Q: A tryptophan sits in a loop at this site on the CP4-6 prophage protein from Enterobacterales. How does the 74-residue minibinder meet it?

The target, possibly one domain of the protein: MRLPHCILTAAILVFASTAHALPNMWTSGFGQGVTEYLITSPEKVVFNLNCTGNPDEQNILQHSVYLTLPDGTSVNSSNDGTEITVVIDNSQYQLPSFLGWRNGDNAWVSFINALAQAATFDVYVNDNKVGTFSPGLKNTQKELSDLSGCRTIHYSD

The starting binder: DAEFLALLRRLLAMGGAEAVRQIPPNAFRRLVRIYNKAQREGDYDTMREVYDIMDAAADLFEEHGLEFGADDQQ

Computed backbone of the complex, before any changes:
Amino acid sequence: MRLPHCILTAAILVFASTAHALPNMWTSGFGQGVTEYLITSPEKVVFNLNCTGNPDEQNILQHSVYLTLPDGTSVNSSNDGTEITVVIDNSQYQLPSFLGWRNGDNAWVSFINALAQAATFDVYVNDNKVGTFSPGLKNTQKELSDLSGCRTIHYSD
Amino acid sequence: DAEFLALLRRLLAMGGAEAVRQIPPNAFRRLVRIYNKAQREGDYDTMREVYDIMDAAADLFEEHGLEFGADDQQ
């Protein structure tokens, strides 16, 4: 009867939905083996970093980023027809659509390392800017203090 | 799908700049699609072969100053 993390994640998802009304503030939650880090831009774009603990059949943890646009549509970094690019300090991080191989893994880890130190970042979908997120360094360092689960791509017991 | 994987294995075994030129520009996207189909069918040998080919292609392209899969998102 120790599923408080699943119950907390359901409650945290409710709290995360409430926190989506507060722009530029990272929040996080855990449920069904996934840790979600969420931030809402002033343009009302929701940026959701999904860091999974649930490996696929090849023992790969396929992490992803979801964007919810103001009209309610979703964009997912794992969709091979969609390109999400995050710009941090004039460096562009095109989010890989597929992890488990050297180039995808390197690109993902570089992105995560940069995001963990980002006071502000811009997000583009297919070369169109959809939002600017400005959590500030203090909020970022506090809420994204341990992204080791997001950097772990090859599951091993 | 098997013929495409076999082509890529032959090109990767050949190596060099000619192999880079002959690898189709959409190869990364096709490999991901082959992986996803293999996953749906439970064909775990093919899934692993896709990863092996991707890593070898990354090595070959890097050797020639290029990045495999960089332009395959269109």

A: That tryptophan, target W101, lies against binder F28, Y51, M54, A58 and F68. Binder helices 3 and 4 also cover target F98, and helix 4 pairs acidic side chains with target R102. Every structure and binding effect here is computed, not measured.

Q: Which direction does predicted binding move with Q to R at binder position 39?

A: Upward, and this variant becomes the baseline. Glutamine's hydrogen bond to target E57 goes, and arginine only grazes target D56 and E57. Its positive charge may suit that acidic loop even without close contact.

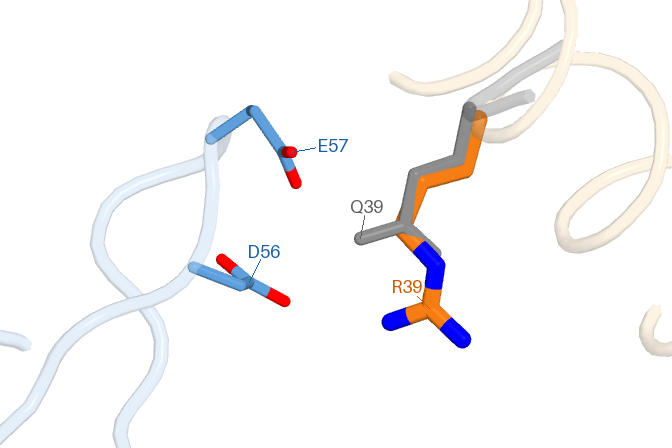
Q to R at position 39, old side chain gray and new orange, with target D56 and E57 in blue. Dashes in these pictures mark polar contacts in a single prediction; some don't hold up in repeat predictions, and the text doesn't count them.

Q: How does Y to M at position 35 compare with the baseline?

A: It is predicted to bind about equally, so tyrosine stays. Methionine keeps contact with target F98 but gives up target Q58 and the D56 hydrogen bond. A new hydrogen bond from binder N36 to target D80 may compensate.

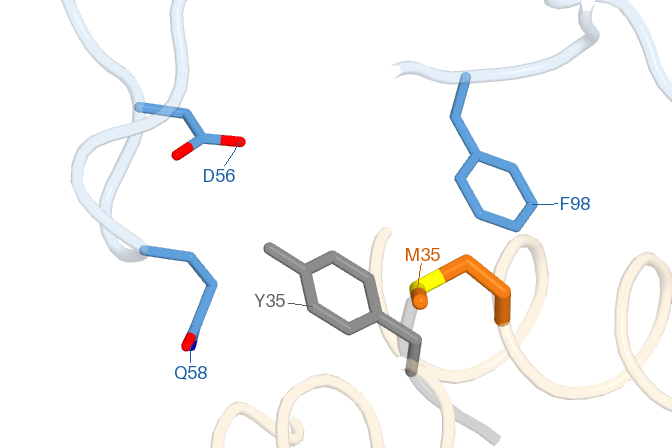
Y to M at position 35, with target D56, Q58 and F98.

Q: Does N to H at position 36 make the binder less sticky?

A: No, it is predicted to be far stickier, and the mutation is kept. Asparagine has no steady partner, whereas histidine rests against target D80 and S97 and hydrogen-bonds to S97, probably filling unused space. Binder Y35 also gains a hydrogen bond to target Q62.

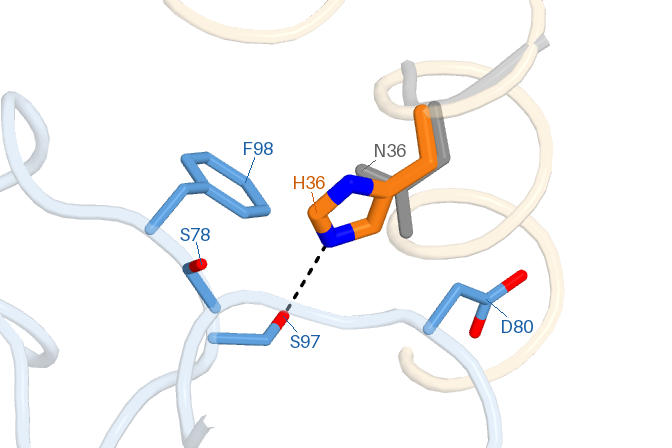
N to H at position 36, the old binder overlaid on the new pose, with target S78, D80, S97 and F98.

Q: Which way does binding go with E to F at position 62?

A: Downward in the prediction, so glutamate stays. Its salt bridge with target R102 disappears and phenylalanine finds no lasting contact, which suggests the charge matters.

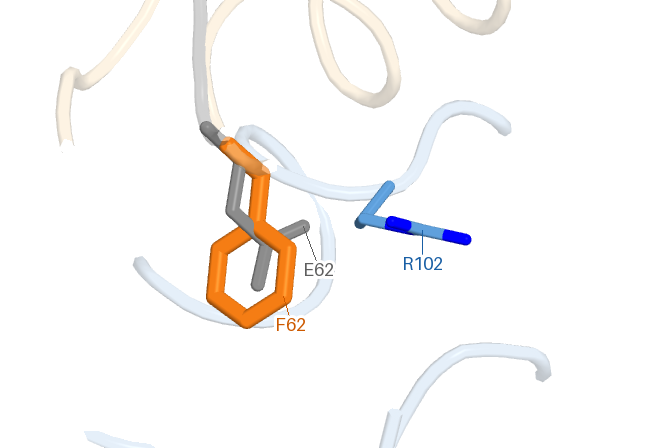
E to F at position 62, with target R102.

Q: How well does the variant with M to L at position 47 bind?

A: More weakly than the baseline, as modelled, so it is dropped. Leucine presses on target Q58, which methionine only brushes, but binder H36 loses its packing against target S97. That shift may outweigh the contacts gained.

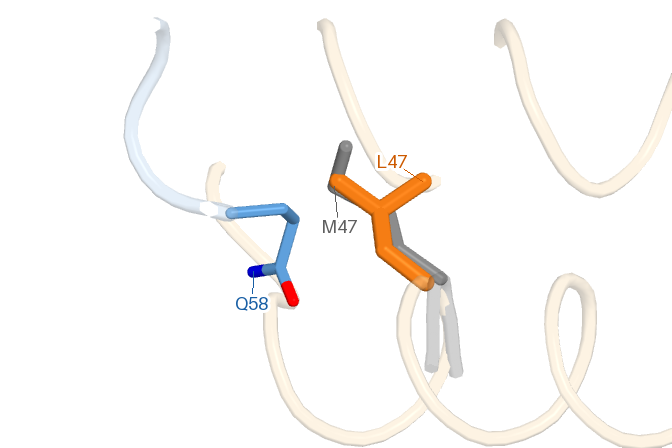
M to L at position 47, with target Q58.

Q: Is the binder less sticky with G to S at position 69?

A: Yes, predicted binding weakens, and glycine remains. Neither residue contacts the target steadily, but neighboring binder F68 loses its backbone hydrogen bond to target N103. Glycine may allow the loop shape that bond needs.

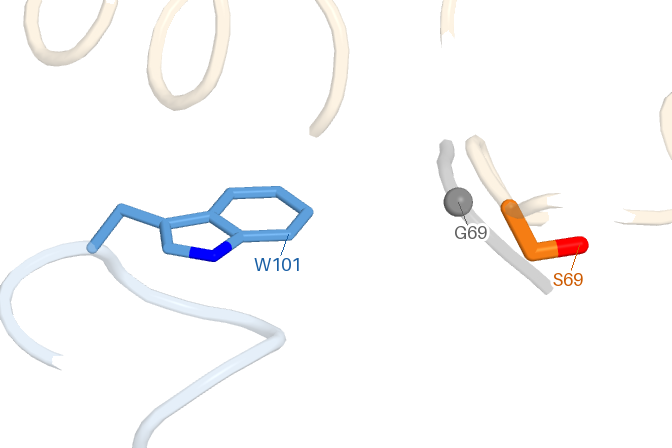
G to S at position 69, with target W101.

Q: Where does Y to I at position 51 take binding?

A: Nowhere much; the prediction stays about flat and the baseline stands. Isoleucine retains target F98, G100 and W101, while shedding tyrosine's contacts with target Q58, Q62 and L99. The hydrogen bonds among those appear dispensable.

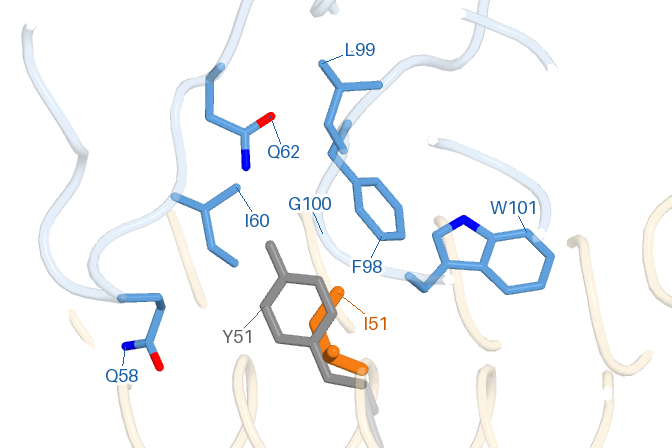
Y to I at position 51, with target Q62, F98, G100 and W101.

Q: How does Y to I at position 35 fare against the baseline?

A: It is predicted to bind far more weakly and is discarded. Contact with target F98 survives, but the hydrogen bond to target Q62 goes. Since methionine is tolerated on an earlier baseline without such a bond, isoleucine's branching near the helix backbone is a likelier cause.

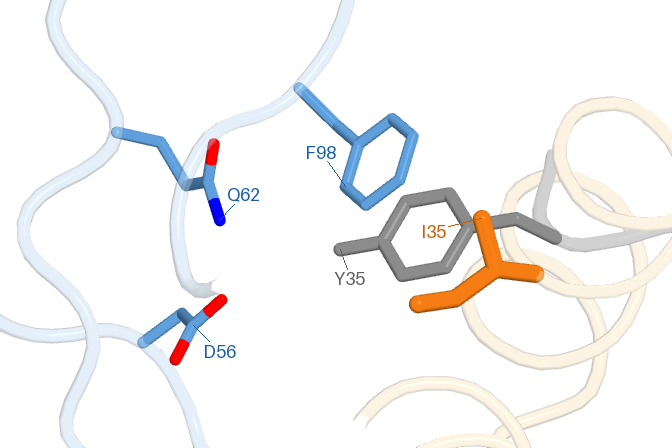
Y to I at position 35, with target D56, Q62 and F98.

Q: Does Y to L at position 51 loosen the binder's hold?

A: No, the modelled hold tightens, making this the baseline. Like isoleucine, leucine keeps target F98, G100 and W101 without tyrosine's hydrogen bonds. Binder H36 now reaches target F98, and binder R40 forms a salt bridge with target D80. Leucine's shape may let the helices settle better than isoleucine's does.

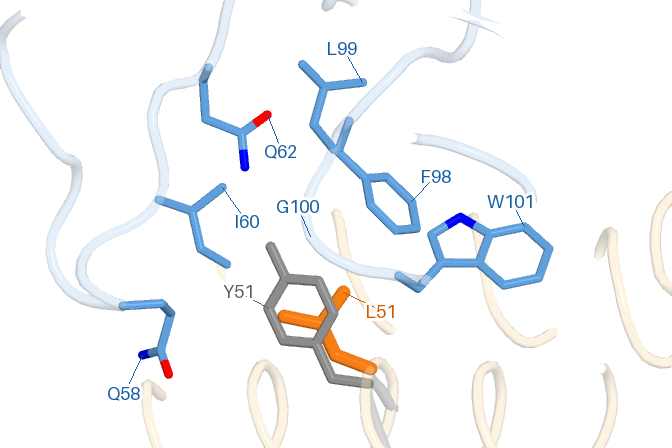
Y to L at position 51, with target Q62, F98, G100 and W101.

Q: Which direction does binding move with H to R at position 36?

A: Downward, as computed, so histidine stays. Arginine keeps the hydrogen bond to target S97 and adds a salt bridge with target D80, but loses the packing against target S97 and F98. The ring's fit seems worth more than the charge.

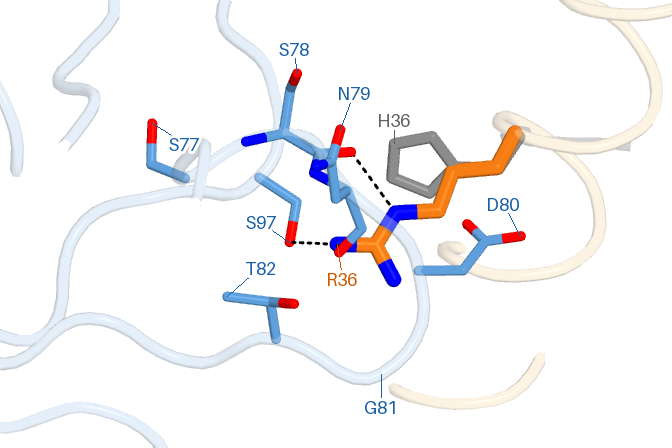
H to R at position 36, with target S78, D80 and S97.

Q: How does Y to R at position 44 compare?

A: Expected binding roughly matches the baseline, which is retained. Both residues lie against target E57 and hydrogen-bond to target Q58 through their own backbone, so the aromatic ring appears unnecessary.

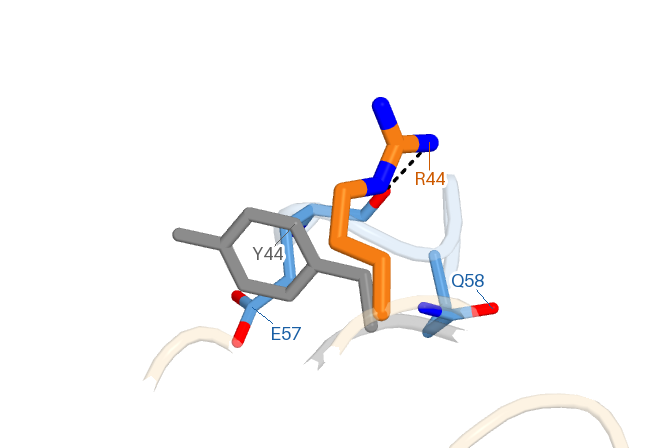
Y to R at position 44, with target E57 and Q58.

Q: Does E to D at position 62 cost any stickiness?

A: No, it is predicted to be about as sticky, and glutamate is kept. The shorter acid still forms the salt bridge with target R102. Alongside the phenylalanine variant, this suggests charge counts more than length.

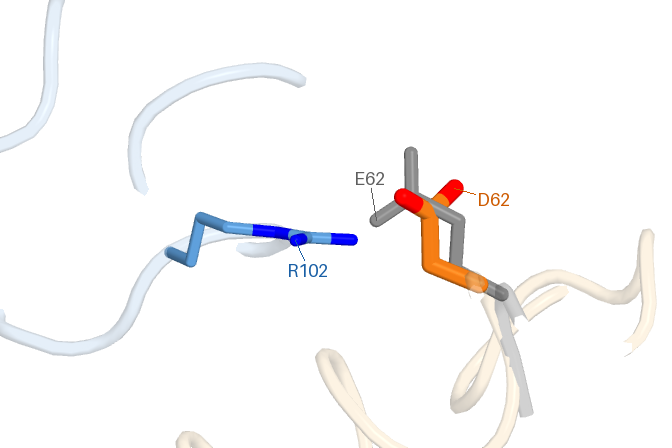
E to D at position 62, with target R102.

Q: Which way does A to Q at position 58 shift binding?

A: Downward in the model, so alanine remains. Alanine tucks against target W101, whereas glutamine engages target R102 and N103. Meanwhile binder F68 loses target W101, and binder E62 loses its salt bridge. The larger side chain probably displaces its neighbors.

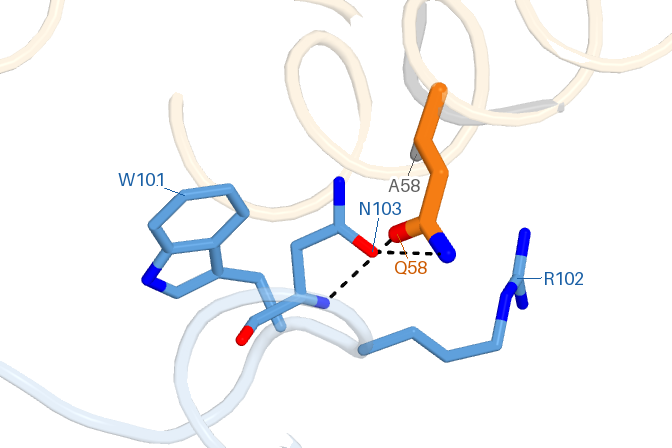
A to Q at position 58, with target W101, R102 and N103.

Q: How does the variant with M to Y at position 47 bind?

A: Far more weakly than the baseline, by prediction, and it is set aside. Both residues touch target Q58, but binder H36 loses target F98 and binder L51 loses target G100. As with leucine, replacing flexible methionine seems to unsettle contacts elsewhere.

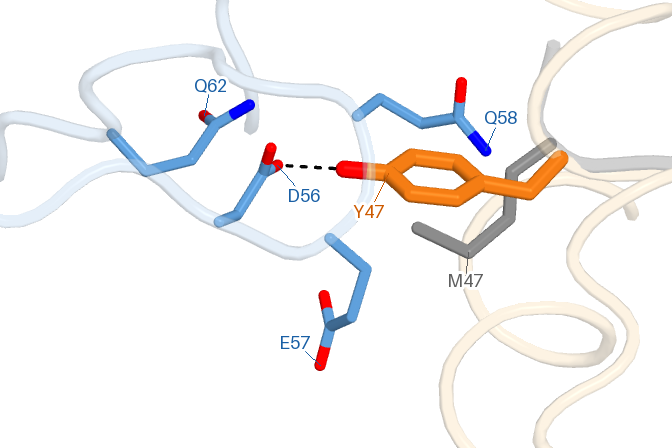
M to Y at position 47, with target D56, E57, Q58 and Q62.

Q: Is the binder less sticky with D to H at position 55?

A: Yes, far less in the prediction, so aspartate stays. Histidine still meets target W101 but loses the hydrogen bond to target R102's backbone. Binder H36 also parts from target D80 and S97, suggesting the disturbance spreads.

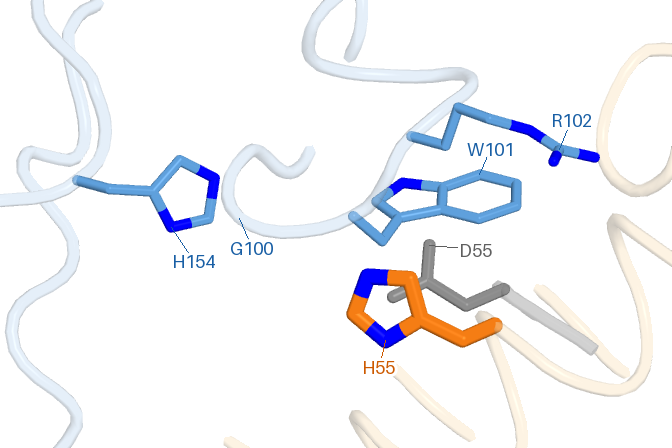
D to H at position 55, with target G100, W101, R102 and H154.

Q: Where does binding go with R to H at position 48?

A: Computed binding stays about level, leaving the baseline unchanged. Arginine hydrogen-bonds to target Q58's backbone and side chain, while histidine hardly reaches it. The contacts don't explain why that loss costs so little.

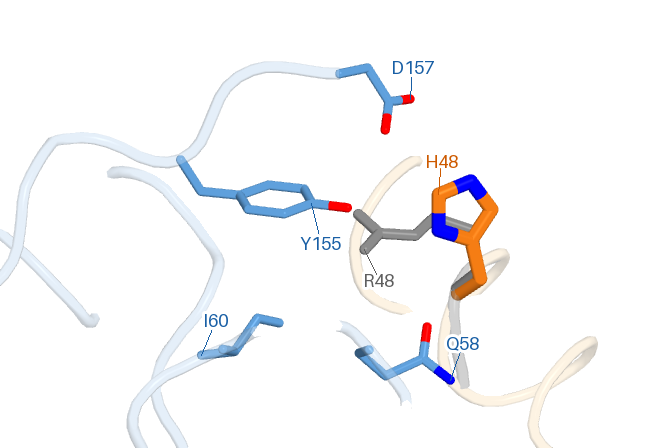
R to H at position 48, with target Q58, I60, Y155 and D157.

Q: How does D to Q at position 55 compare with the baseline?

A: It is predicted to bind more weakly and is not adopted. Glutamine preserves the hydrogen bond to target R102's backbone, but both it and binder L51 lose contact with target W101. Aspartate may be favored because it supplies the bond and the packing together.

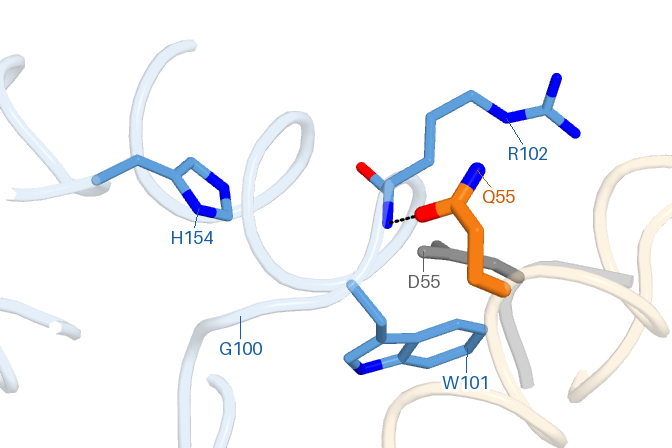
D to Q at position 55, with target G100, W101, R102 and H154.

Q: Which design comes out best overall?

A: The one combining Q to R at position 39, N to H at position 36 and Y to L at position 51. It is predicted to bind far better than the start, with a confidently modelled interface.

Its sequence: DAEFLALLRRLLAMGGAEAVRQIPPNAFRRLVRIYHKARREGDYDTMREVLDIMDAAADLFEEHGLEFGADDQQ

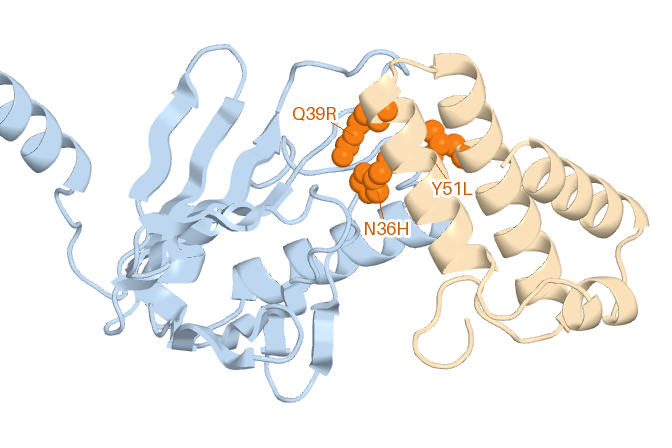
The final complex, target pale blue and binder pale orange, with side chains that differ from the start as orange spheres.

Q: What does this target want from a binder?

A: The predictions favor a nonpolar surface over target F98 and W101, built from binder F28, V32, Y35, L51, M54, F68 and a small A58. Around it, they favor histidine at binder position 36 against target S97, aspartate at 55 for target R102's backbone, and either acid at 62 for its charge. Arginine suits binder position 39, flexible methionine 47, and glycine 69, while 44 and 48 each tolerate the replacement tried.

They disfavor isoleucine at 35, arginine at 36, leucine or tyrosine at 47, larger residues at 55 or 58, and losing the acid at 62. A new local contact often fails to improve predicted binding when packing around target S97, F98 or W101 is lost with it.